# Shaping a nanobody to an ArsR family regulator

A lone glutamate stands out on one face of an ArsR family transcriptional regulator from Pseudomonadota. It is the only acidic residue in a largely helical site made up of an arginine and many small or nonpolar residues. This site was the target for a 126-residue nanobody.

Target sequence: MSYFDYHMEHVRLAVLRVLTEAPGYAGNDSVLASAIGALGLTVTRDQLRTQIAWLEEQNLITTVRPTPSLIVAKITERGCDVAKGVAVIPGVQRPSPGA

Starting nanobody: QVQLVESGGGPVEAGGSLRLSCAASGRDVEGYSIAWFRQAPGKEREFLSVLQLLFGRTSIADSVKGRFTMSRDPAKITVYLQMNGLKPEDTAVYYCAAIPFLFGSRENIEKRVKDWGQGTQVTVSS

Computed backbone of the complex, before any changes:
Amino acid sequence: MSYFDYHMEHVRLAVLRVLTEAPGYAGNDSVLASAIGALGLTVTRDQLRTQIAWLEEQNLITTVRPTPSLIVAKITERGCDVAKGVAVIPGVQRPSPGA
Amino acid sequence: QVQLVESGGGPVEAGGSLRLSCAASGRDVEGYSIAWFRQAPGKEREFLSVLQLLFGRTSIADSVKGRFTMSRDPAKITVYLQMNGLKPEDTAVYYCAAIPFLFGSRENIEKRVKDWGQGTQVTVSS
């Protein structure tokens, strides 16, 4: 598994964890980009959107696109279980204690 | 890197109030949490409060709960620490600090600080 693949698995976990903290368990891709960037997980907006699409395909989040330039993601119950480490899904990094 | 500029420190009489300000700027600054710490002479640095900028969540240390409150200016990245009922033991250098997006536990929060302000002196006279 490449460093890029490992990095994207970390980004996927971070997206889920940010959404578990969000009001209404939802946030747009600009909010996610700011949170991910602050964590030092450098991604382009296209890379972030690719991970959002992947997460939706796994039923870990749902999305709506109010405009072509905006994606709003909402975490599912399954996504919350993965974010907490209660469930394990290949392609998402397992959370560390206190991280 | 996040830049932090503190202001609002100074002398104050016991029982008085001060409001400290921390202006934050930089790449991805809204994804950070902003915390206040203080350090009195000869003492370890003490965590006081933290505010998560994206979602507005706050946490206040038990030692100052009820006297200190934290807020932000919704129009800019400026975080405030309102300090009421000040006592001589509150005399310290007060620091604001930037922490990457903070999940869950507040344990070891000082070790998670990425950027520190220069500090502002608060001196409470008897």

All structures were modelled, and effects on binding were inferred from calculations on those models rather than measured. Residues are numbered sequentially along each chain, not by an antibody convention.

At the start, all three of the nanobody's binding loops met the target. In CDR1, Asp28 and Tyr32 lay against target Gly37 and Ala38. In CDR2, Leu54 and Phe55 covered the area around target Val31, while Arg57 formed a salt bridge with the glutamate, Glu21. In CDR3, Phe101 and Phe103 rested on target Val18 and Leu39. Each round applied script-chosen substitutions to the nanobody and compared the variant with the best design so far.

## Round 1: Gly31 to Lys

Changing glycine 31 to lysine in CDR1 greatly reduced predicted binding. The glycine had only grazed target Ser34, Ala35 and Ala38, and the variant could not be placed reliably. Glycine lets a loop lie close to a helix, so a long, charged side chain probably lacked room. The starting design was retained.

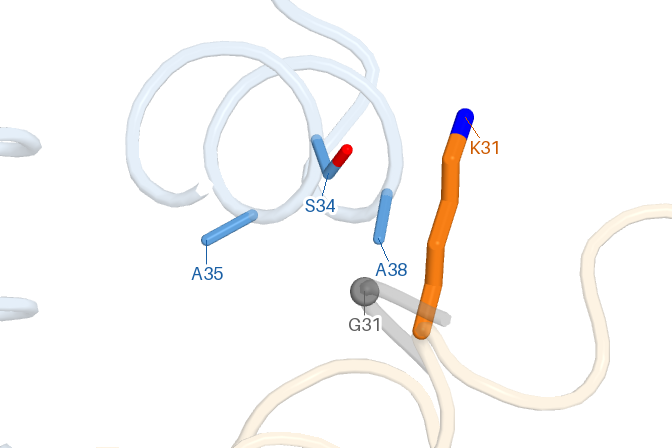
Nanobody glycine 31 to lysine near target Ser34, Ala35 and Ala38, with the old side chain gray, the new one orange and target residues blue. Here and below, any dashes link polar atoms that lie close in one sampled model; the discussion ignores those that don't recur across predictions.

## Round 2: Phe55 to Ile, Pro100 to Phe

Phenylalanine 55 to isoleucine, together with proline 100 to phenylalanine, was strongly disfavored by the calculation. The CDR2 ring had spanned target Val18, Glu21, Ala22, Pro23 and Val31, while the CDR3 proline had brushed Ala38 and Leu39. No dependable complex emerged. Isoleucine may have covered too little surface, or replacing the rigid proline may have disturbed CDR3.

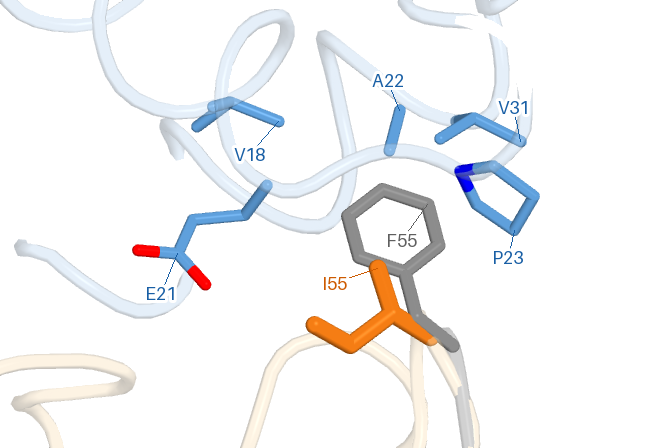
Phenylalanine 55 to isoleucine, overlaid on the earlier pose beside target Val18, Glu21, Ala22, Pro23 and Val31.

## Round 3: Tyr32 to His, Phe101 to Gly

The variant with tyrosine 32 to histidine and phenylalanine 101 to glycine ranked far worse. Histidine kept the contact with target Ala38. Phe101, however, had lain across target Val18, Glu21, Ala35 and Leu39, whereas glycine merely skimmed Ala38 and Leu39. Losing that nonpolar cover was the likelier cause, and new contacts from nanobody Asp28 and Leu102 did not compensate.

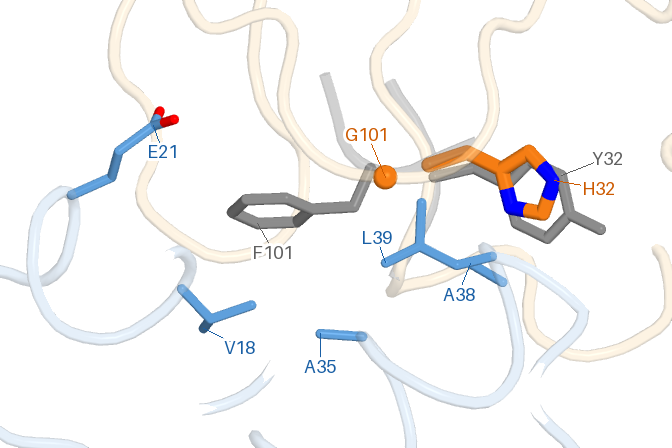
Phenylalanine 101 to glycine and tyrosine 32 to histidine, with target Val18, Glu21, Ala35, Ala38 and Leu39.

## Round 4: Gly31 to Thr, Arg57 to Phe, Gly104 to Ser

Combining glycine 31 to threonine, arginine 57 to phenylalanine and glycine 104 to serine gave a much poorer predicted binder, with no trustworthy pose. Phenylalanine could supply neither the arginine's salt bridge to target Glu21 nor its hydrogen bond to that residue's backbone. Side chains were also added where glycines had lightly touched the target, Gly31 near Ala35 and Gly104 near Glu21. Any of these changes could have contributed.

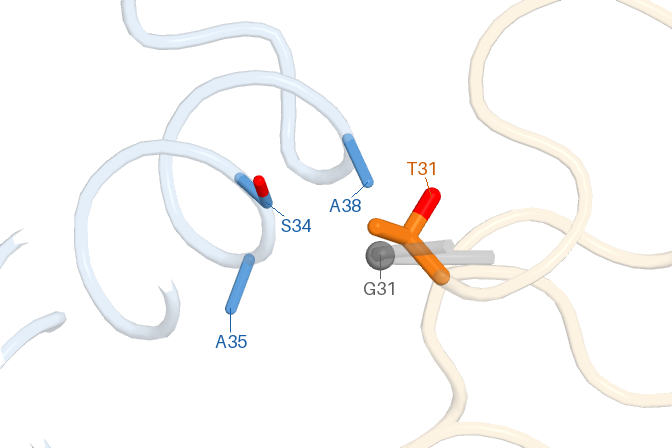
Glycine 31 to threonine beside target Ser34, Ala35 and Ala38.

## Round 5: Phe55 to Tyr, Phe101 to Leu, Phe103 to Tyr

Predicted binding fell sharply with phenylalanine 55 to tyrosine, phenylalanine 101 to leucine and phenylalanine 103 to tyrosine. The original rings had all met target Val18, with Phe103 also reaching Arg17 and Leu39. The variant's position was left uncertain. Though conservative on paper, the substitutions may have put hydroxyls against nonpolar surface and removed a useful flat ring.

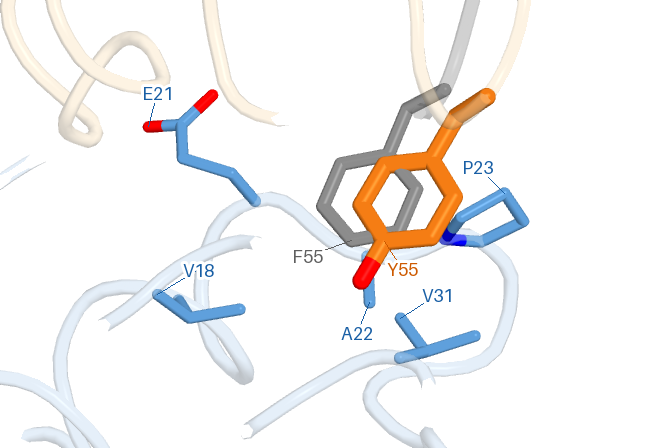
Phenylalanine 55 to tyrosine among target Val18, Glu21, Ala22, Pro23 and Val31.

## Round 6: Asp28 to Thr, Phe103 to Leu

Aspartate 28 to threonine with phenylalanine 103 to leucine ranked worse. Threonine still lay against target Gly37. Leucine kept the contacts with target Arg17 and Leu39 but no longer reached Val18, so reduced hydrophobic cover was a plausible explanation. The starting sequence remained the best design so far.

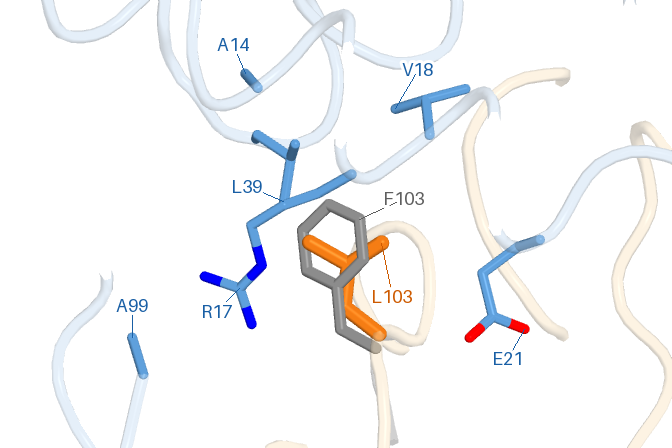
Phenylalanine 103 to leucine near target Arg17, Val18 and Leu39.

## Round 7: Ser105 to Gly, Lys111 to Arg

Serine 105 to glycine and lysine 111 to arginine together improved predicted binding. Neither CDR3 position made lasting contact with the target, before or after. Nearby, though, Phe103 gained contact with target Glu21, and the backbone of Gly104 formed a hydrogen bond to it. Nanobody Arg106 also approached the like charge of target Arg17. The pair may have let the loop settle differently, and both substitutions were carried forward.

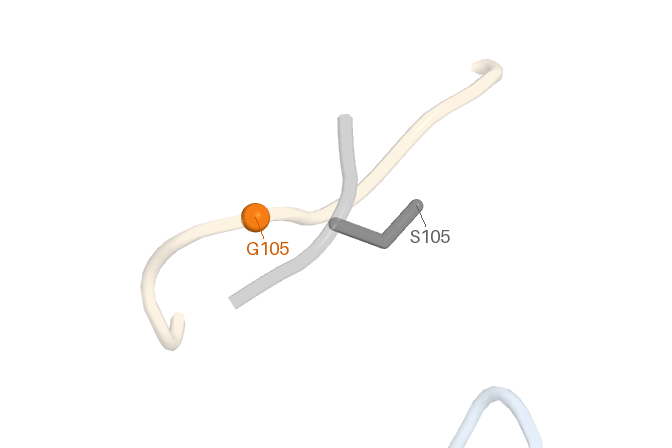
Serine 105 to glycine, with no target residue close enough to be drawn.

## Round 8: Asp28 to Gly, Gly31 to Arg, Pro100 to Leu

The calculation strongly disfavored aspartate 28 to glycine, glycine 31 to arginine and proline 100 to leucine in combination. Asp28 had rested on target Gly37 and Pro100 on Leu39, but the variant had no well-defined placement. Crowding at nanobody position 31 would fit the earlier lysine and threonine variants, although the accompanying substitutions left the cause open.

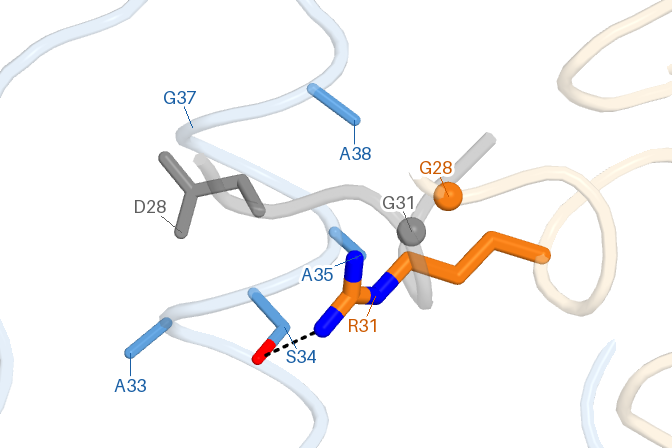
Glycine 31 to arginine and aspartate 28 to glycine along target Ala33, Ser34, Ala35, Gly37 and Ala38.

## Round 9: Ser33 to Ala

Serine 33 to alanine, alone in CDR1, gave a better predicted binder and was kept. Neither side chain engaged the target consistently. Elsewhere, Phe55 lost contact with target Val18, while nanobody Arg106 lost a hydrogen bond to the backbone of target Ala99 and moved away from Arg17. Relief of charge repulsion may have helped, but the contacts did not clearly explain the gain.

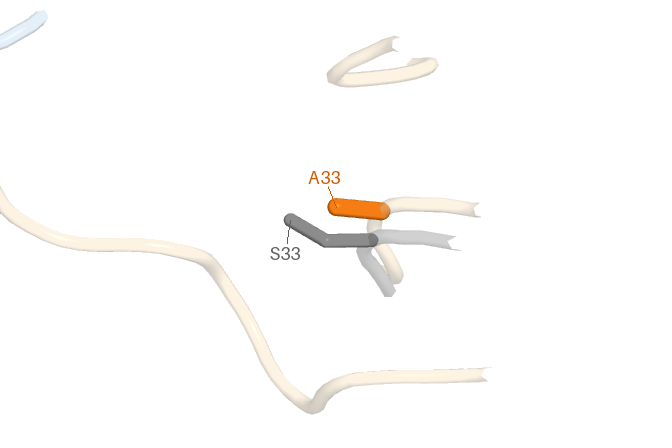
Nanobody serine 33 to alanine, with no target residue within drawing range.

## Round 10: Ile34 to Leu

With isoleucine 34 to leucine, predicted binding was essentially unchanged. This CDR1 position stayed clear of the target in both forms, so exchanging similar hydrophobic side chains apparently mattered little. Isoleucine was retained.

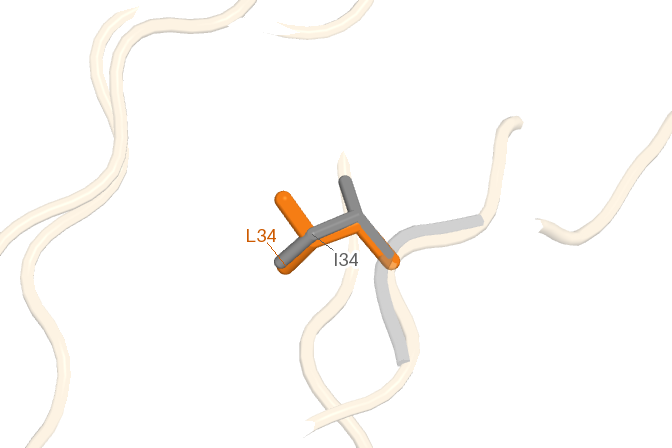
Nanobody isoleucine 34 to leucine, too far from the target for any of its residues to appear.

## Round 11: Tyr32 to Phe, Gln52 to Glu, Gly104 to Leu

Tyrosine 32 to phenylalanine, glutamine 52 to glutamate and glycine 104 to leucine were jointly favored by the calculation. The ring at position 32 stayed on target Ala38, position 52 in CDR2 remained out of contact, and position 104 gave up its backbone hydrogen bond to target Glu21.

The nanobody as a whole shifted. Its Arg57 gained contact with target Pro23, Pro100 with Ala38, and Leu102 with Ala14. Meanwhile Leu54 left target Ser34, Phe55 left Glu21, and the Arg57 salt bridge disappeared. A better nonpolar fit may have outweighed the lost polar interactions. No substitution could be credited alone, and all three entered the best design so far.

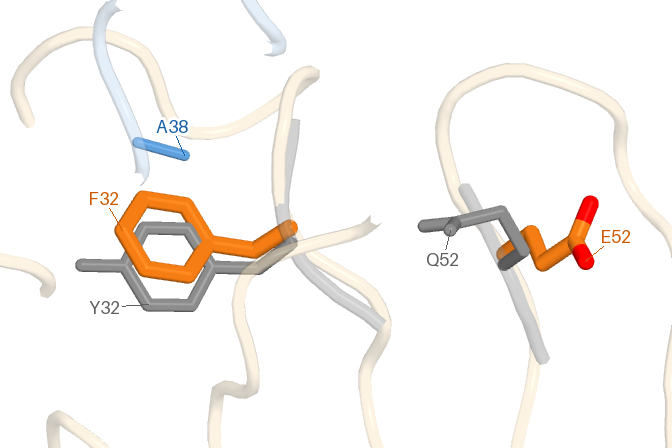
Tyrosine 32 to phenylalanine and glutamine 52 to glutamate, with target Ala38.

## Round 12: Phe32 to Glu, Leu102 to Gly

Changing phenylalanine 32 to glutamate and leucine 102 to glycine reduced predicted binding greatly and left the pose unresolved. Leu102 had been nestled among target Ala14, Arg17, Val18 and Leu39, with a backbone hydrogen bond to Arg17. Glycine offered no side chain to fill that space, while glutamate replaced the ring on target Ala38 with a charge. Either change could have been costly.

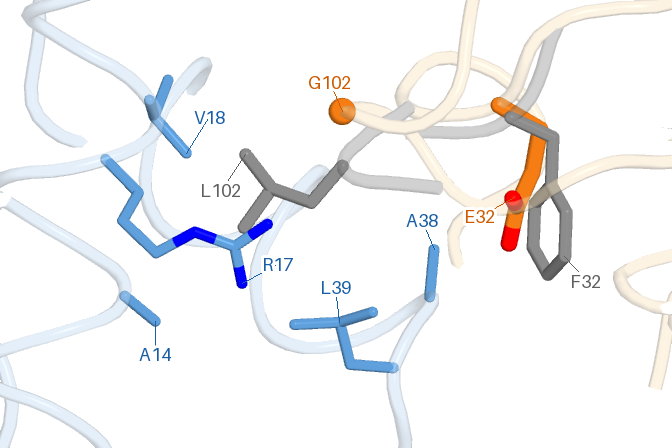
Leucine 102 to glycine and phenylalanine 32 to glutamate, overlaid on the earlier pose with target Ala14, Arg17, Val18, Ala38 and Leu39.

## Round 13: Phe101 to Val, Leu102 to Tyr

Phenylalanine 101 to valine paired with leucine 102 to tyrosine ranked far worse. No convincing arrangement was found for the complex. Valine was probably too short to replace the ring over target Val18 and Glu21, and tyrosine may have been too large for the leucine's place. Moving bulk between neighbors did not preserve the modelled fit.

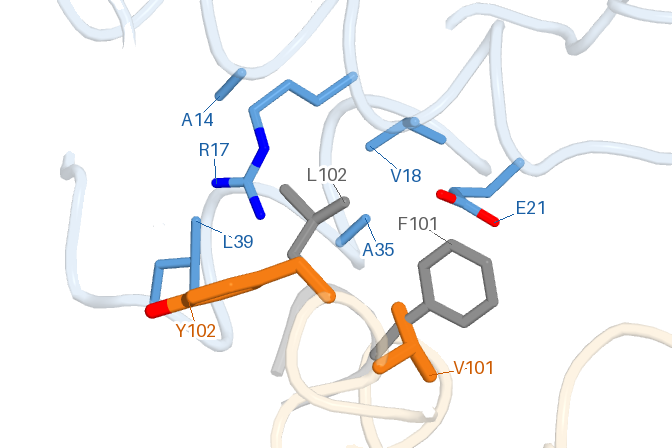
Leucine 102 to tyrosine and phenylalanine 101 to valine, overlaid on the earlier pose near target Ala14, Arg17, Val18, Glu21 and Leu39.

## Round 14: Phe32 to Tyr, Glu107 to Ser

Phenylalanine 32 to tyrosine with glutamate 107 to serine ranked about the same. Either ring lay on target Ala38, and position 107 in CDR3 made no persistent contact. The hydroxyl at position 32 therefore seemed to matter little, which hinted that the gain in round 11 came from the other substitutions. Neither change was adopted.

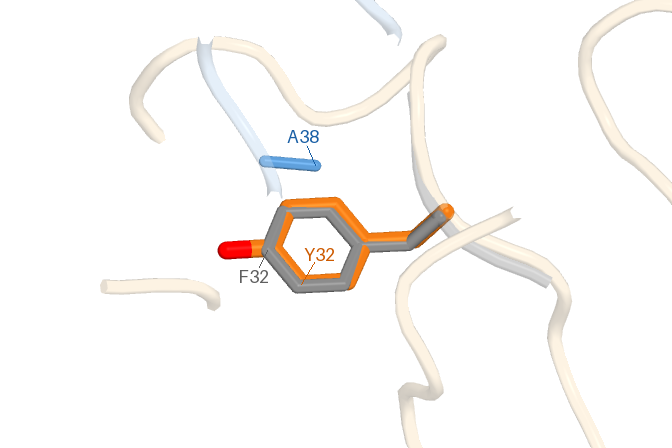
Phenylalanine 32 to tyrosine against target Ala38.

## Round 15: Phe32 to Tyr, Leu102 to Phe

When phenylalanine 32 to tyrosine was combined with leucine 102 to phenylalanine, the result was a far poorer predicted binder. Tyrosine again met target Ala38 and had just been tolerated, so position 102 was the likelier cause. Its new ring touched target Arg17 and Leu39 but lost Ala14, Val18 and the backbone hydrogen bond. Neighboring Phe101 also lost target Val18, suggesting that the larger side chain kept the loop from seating.

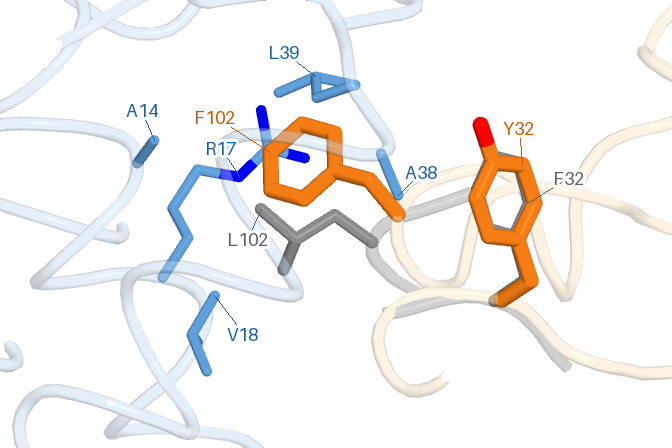
Leucine 102 to phenylalanine and phenylalanine 32 to tyrosine, with target Ala14, Arg17, Val18, Ala38 and Leu39.

## Round 16: Leu54 to Ile

Leucine 54 to isoleucine was disfavored by the calculation. Both side chains lay against target Val31 and Ala35, so the contacts did not account for the difference. Isoleucine branches closer to the backbone, which may have suited this part of CDR2 less well. Leucine stayed.

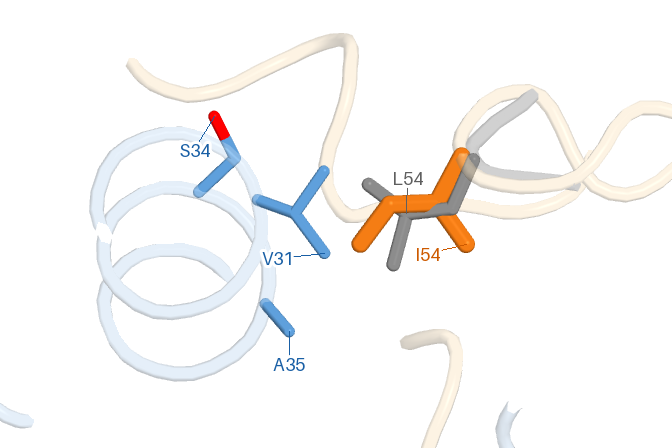
Leucine 54 to isoleucine beside target Val31, Ser34 and Ala35.

## Round 17: Leu54 to Ile, Leu102 to Gly, Phe103 to Asn

Leucine 54 to isoleucine, leucine 102 to glycine and phenylalanine 103 to asparagine together greatly reduced predicted binding. Isoleucine kept its partners, but Gly102 only brushed target Glu21, and Asn103 traded the ring's contact with Leu39 for a backbone hydrogen bond to Glu21. Nanobody Arg106, by then near target Arg17 and Ala99 again, left both. The drop exceeded that from isoleucine alone, suggesting that a hydrogen bond could not replace the hydrophobic bulk of CDR3.

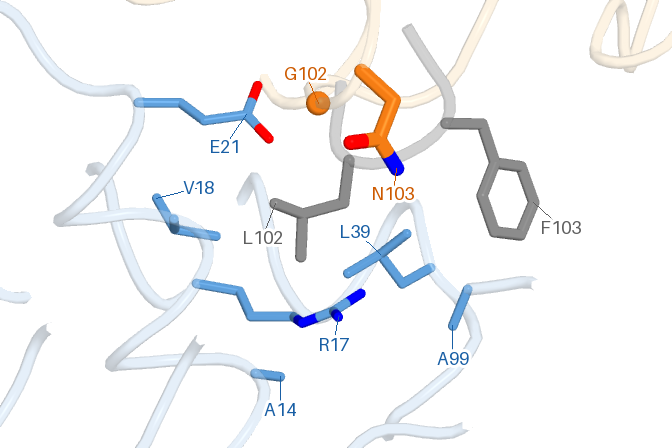
Leucine 102 to glycine and phenylalanine 103 to asparagine, near target Ala14, Arg17, Val18, Glu21 and Leu39.

## Round 18: Asp28 to Leu, Leu102 to Ile

The variant carrying aspartate 28 to leucine and leucine 102 to isoleucine ranked far worse. Position 28 still met target Gly37. Like phenylalanine before it, Ile102 kept target Arg17 and Leu39 but lost Ala14, Val18 and the backbone hydrogen bond. A new hydrogen bond from nanobody Arg112 to the backbone of target Gly98 did not compensate. Side-chain shape at position 102 appeared important, although the substitution was not tested alone.

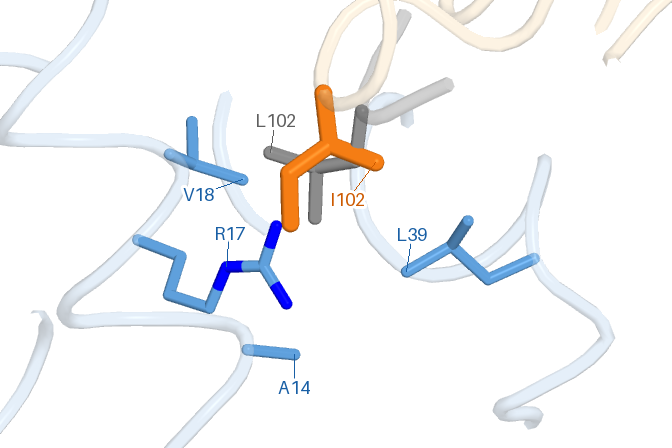
Leucine 102 to isoleucine among target Ala14, Arg17, Val18 and Leu39.

## The resulting design

The best design overall came from round 11. It ranked far better than the start, and its interface was predicted with confidence. It carried tyrosine 32 to phenylalanine, serine 33 to alanine, glutamine 52 to glutamate, glycine 104 to leucine, serine 105 to glycine and lysine 111 to arginine.

Final nanobody: QVQLVESGGGPVEAGGSLRLSCAASGRDVEGFAIAWFRQAPGKEREFLSVLELLFGRTSIADSVKGRFTMSRDPAKITVYLQMNGLKPEDTAVYYCAAIPFLFLGRENIERRVKDWGQGTQVTVSS

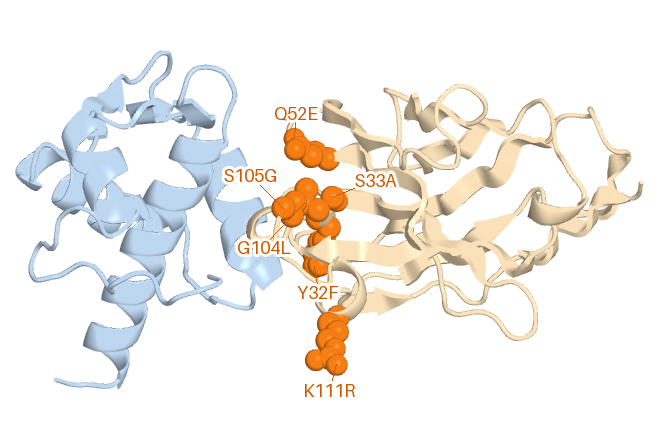
The final complex, with the target pale blue, the nanobody pale orange and side chains that differ from the start as orange spheres.

## What this target wants from a binder

The predictions favored closely fitted hydrophobic side chains. In CDR3, these were Leu102 among target Ala14, Arg17, Val18 and Leu39, Phe101 over Val18 and Glu21, and Phe103 on Leu39, with Pro100 against Ala38. In CDR2, they were Leu54 on target Val31 and Ala35, and Phe55 across Ala22, Pro23 and Val31. In CDR1, either phenylalanine or tyrosine at position 32 suited target Ala38, while Asp28 lay against Gly37. Nanobody Arg57 kept its hydrogen bond to the backbone of target Glu21, but the salt bridge proved dispensable in the model.

The calculations argued against adding a side chain at nanobody position 31, shrinking the rings of CDR3, or treating isoleucine as equivalent to leucine at positions 54 and 102. Most of this evidence came from combined substitutions, so individual preferences remained inferences. What the predictions favored was keeping the hydrophobic contact residues intact while varying the loop positions around them, where five of the six retained substitutions sat without steady contact of their own.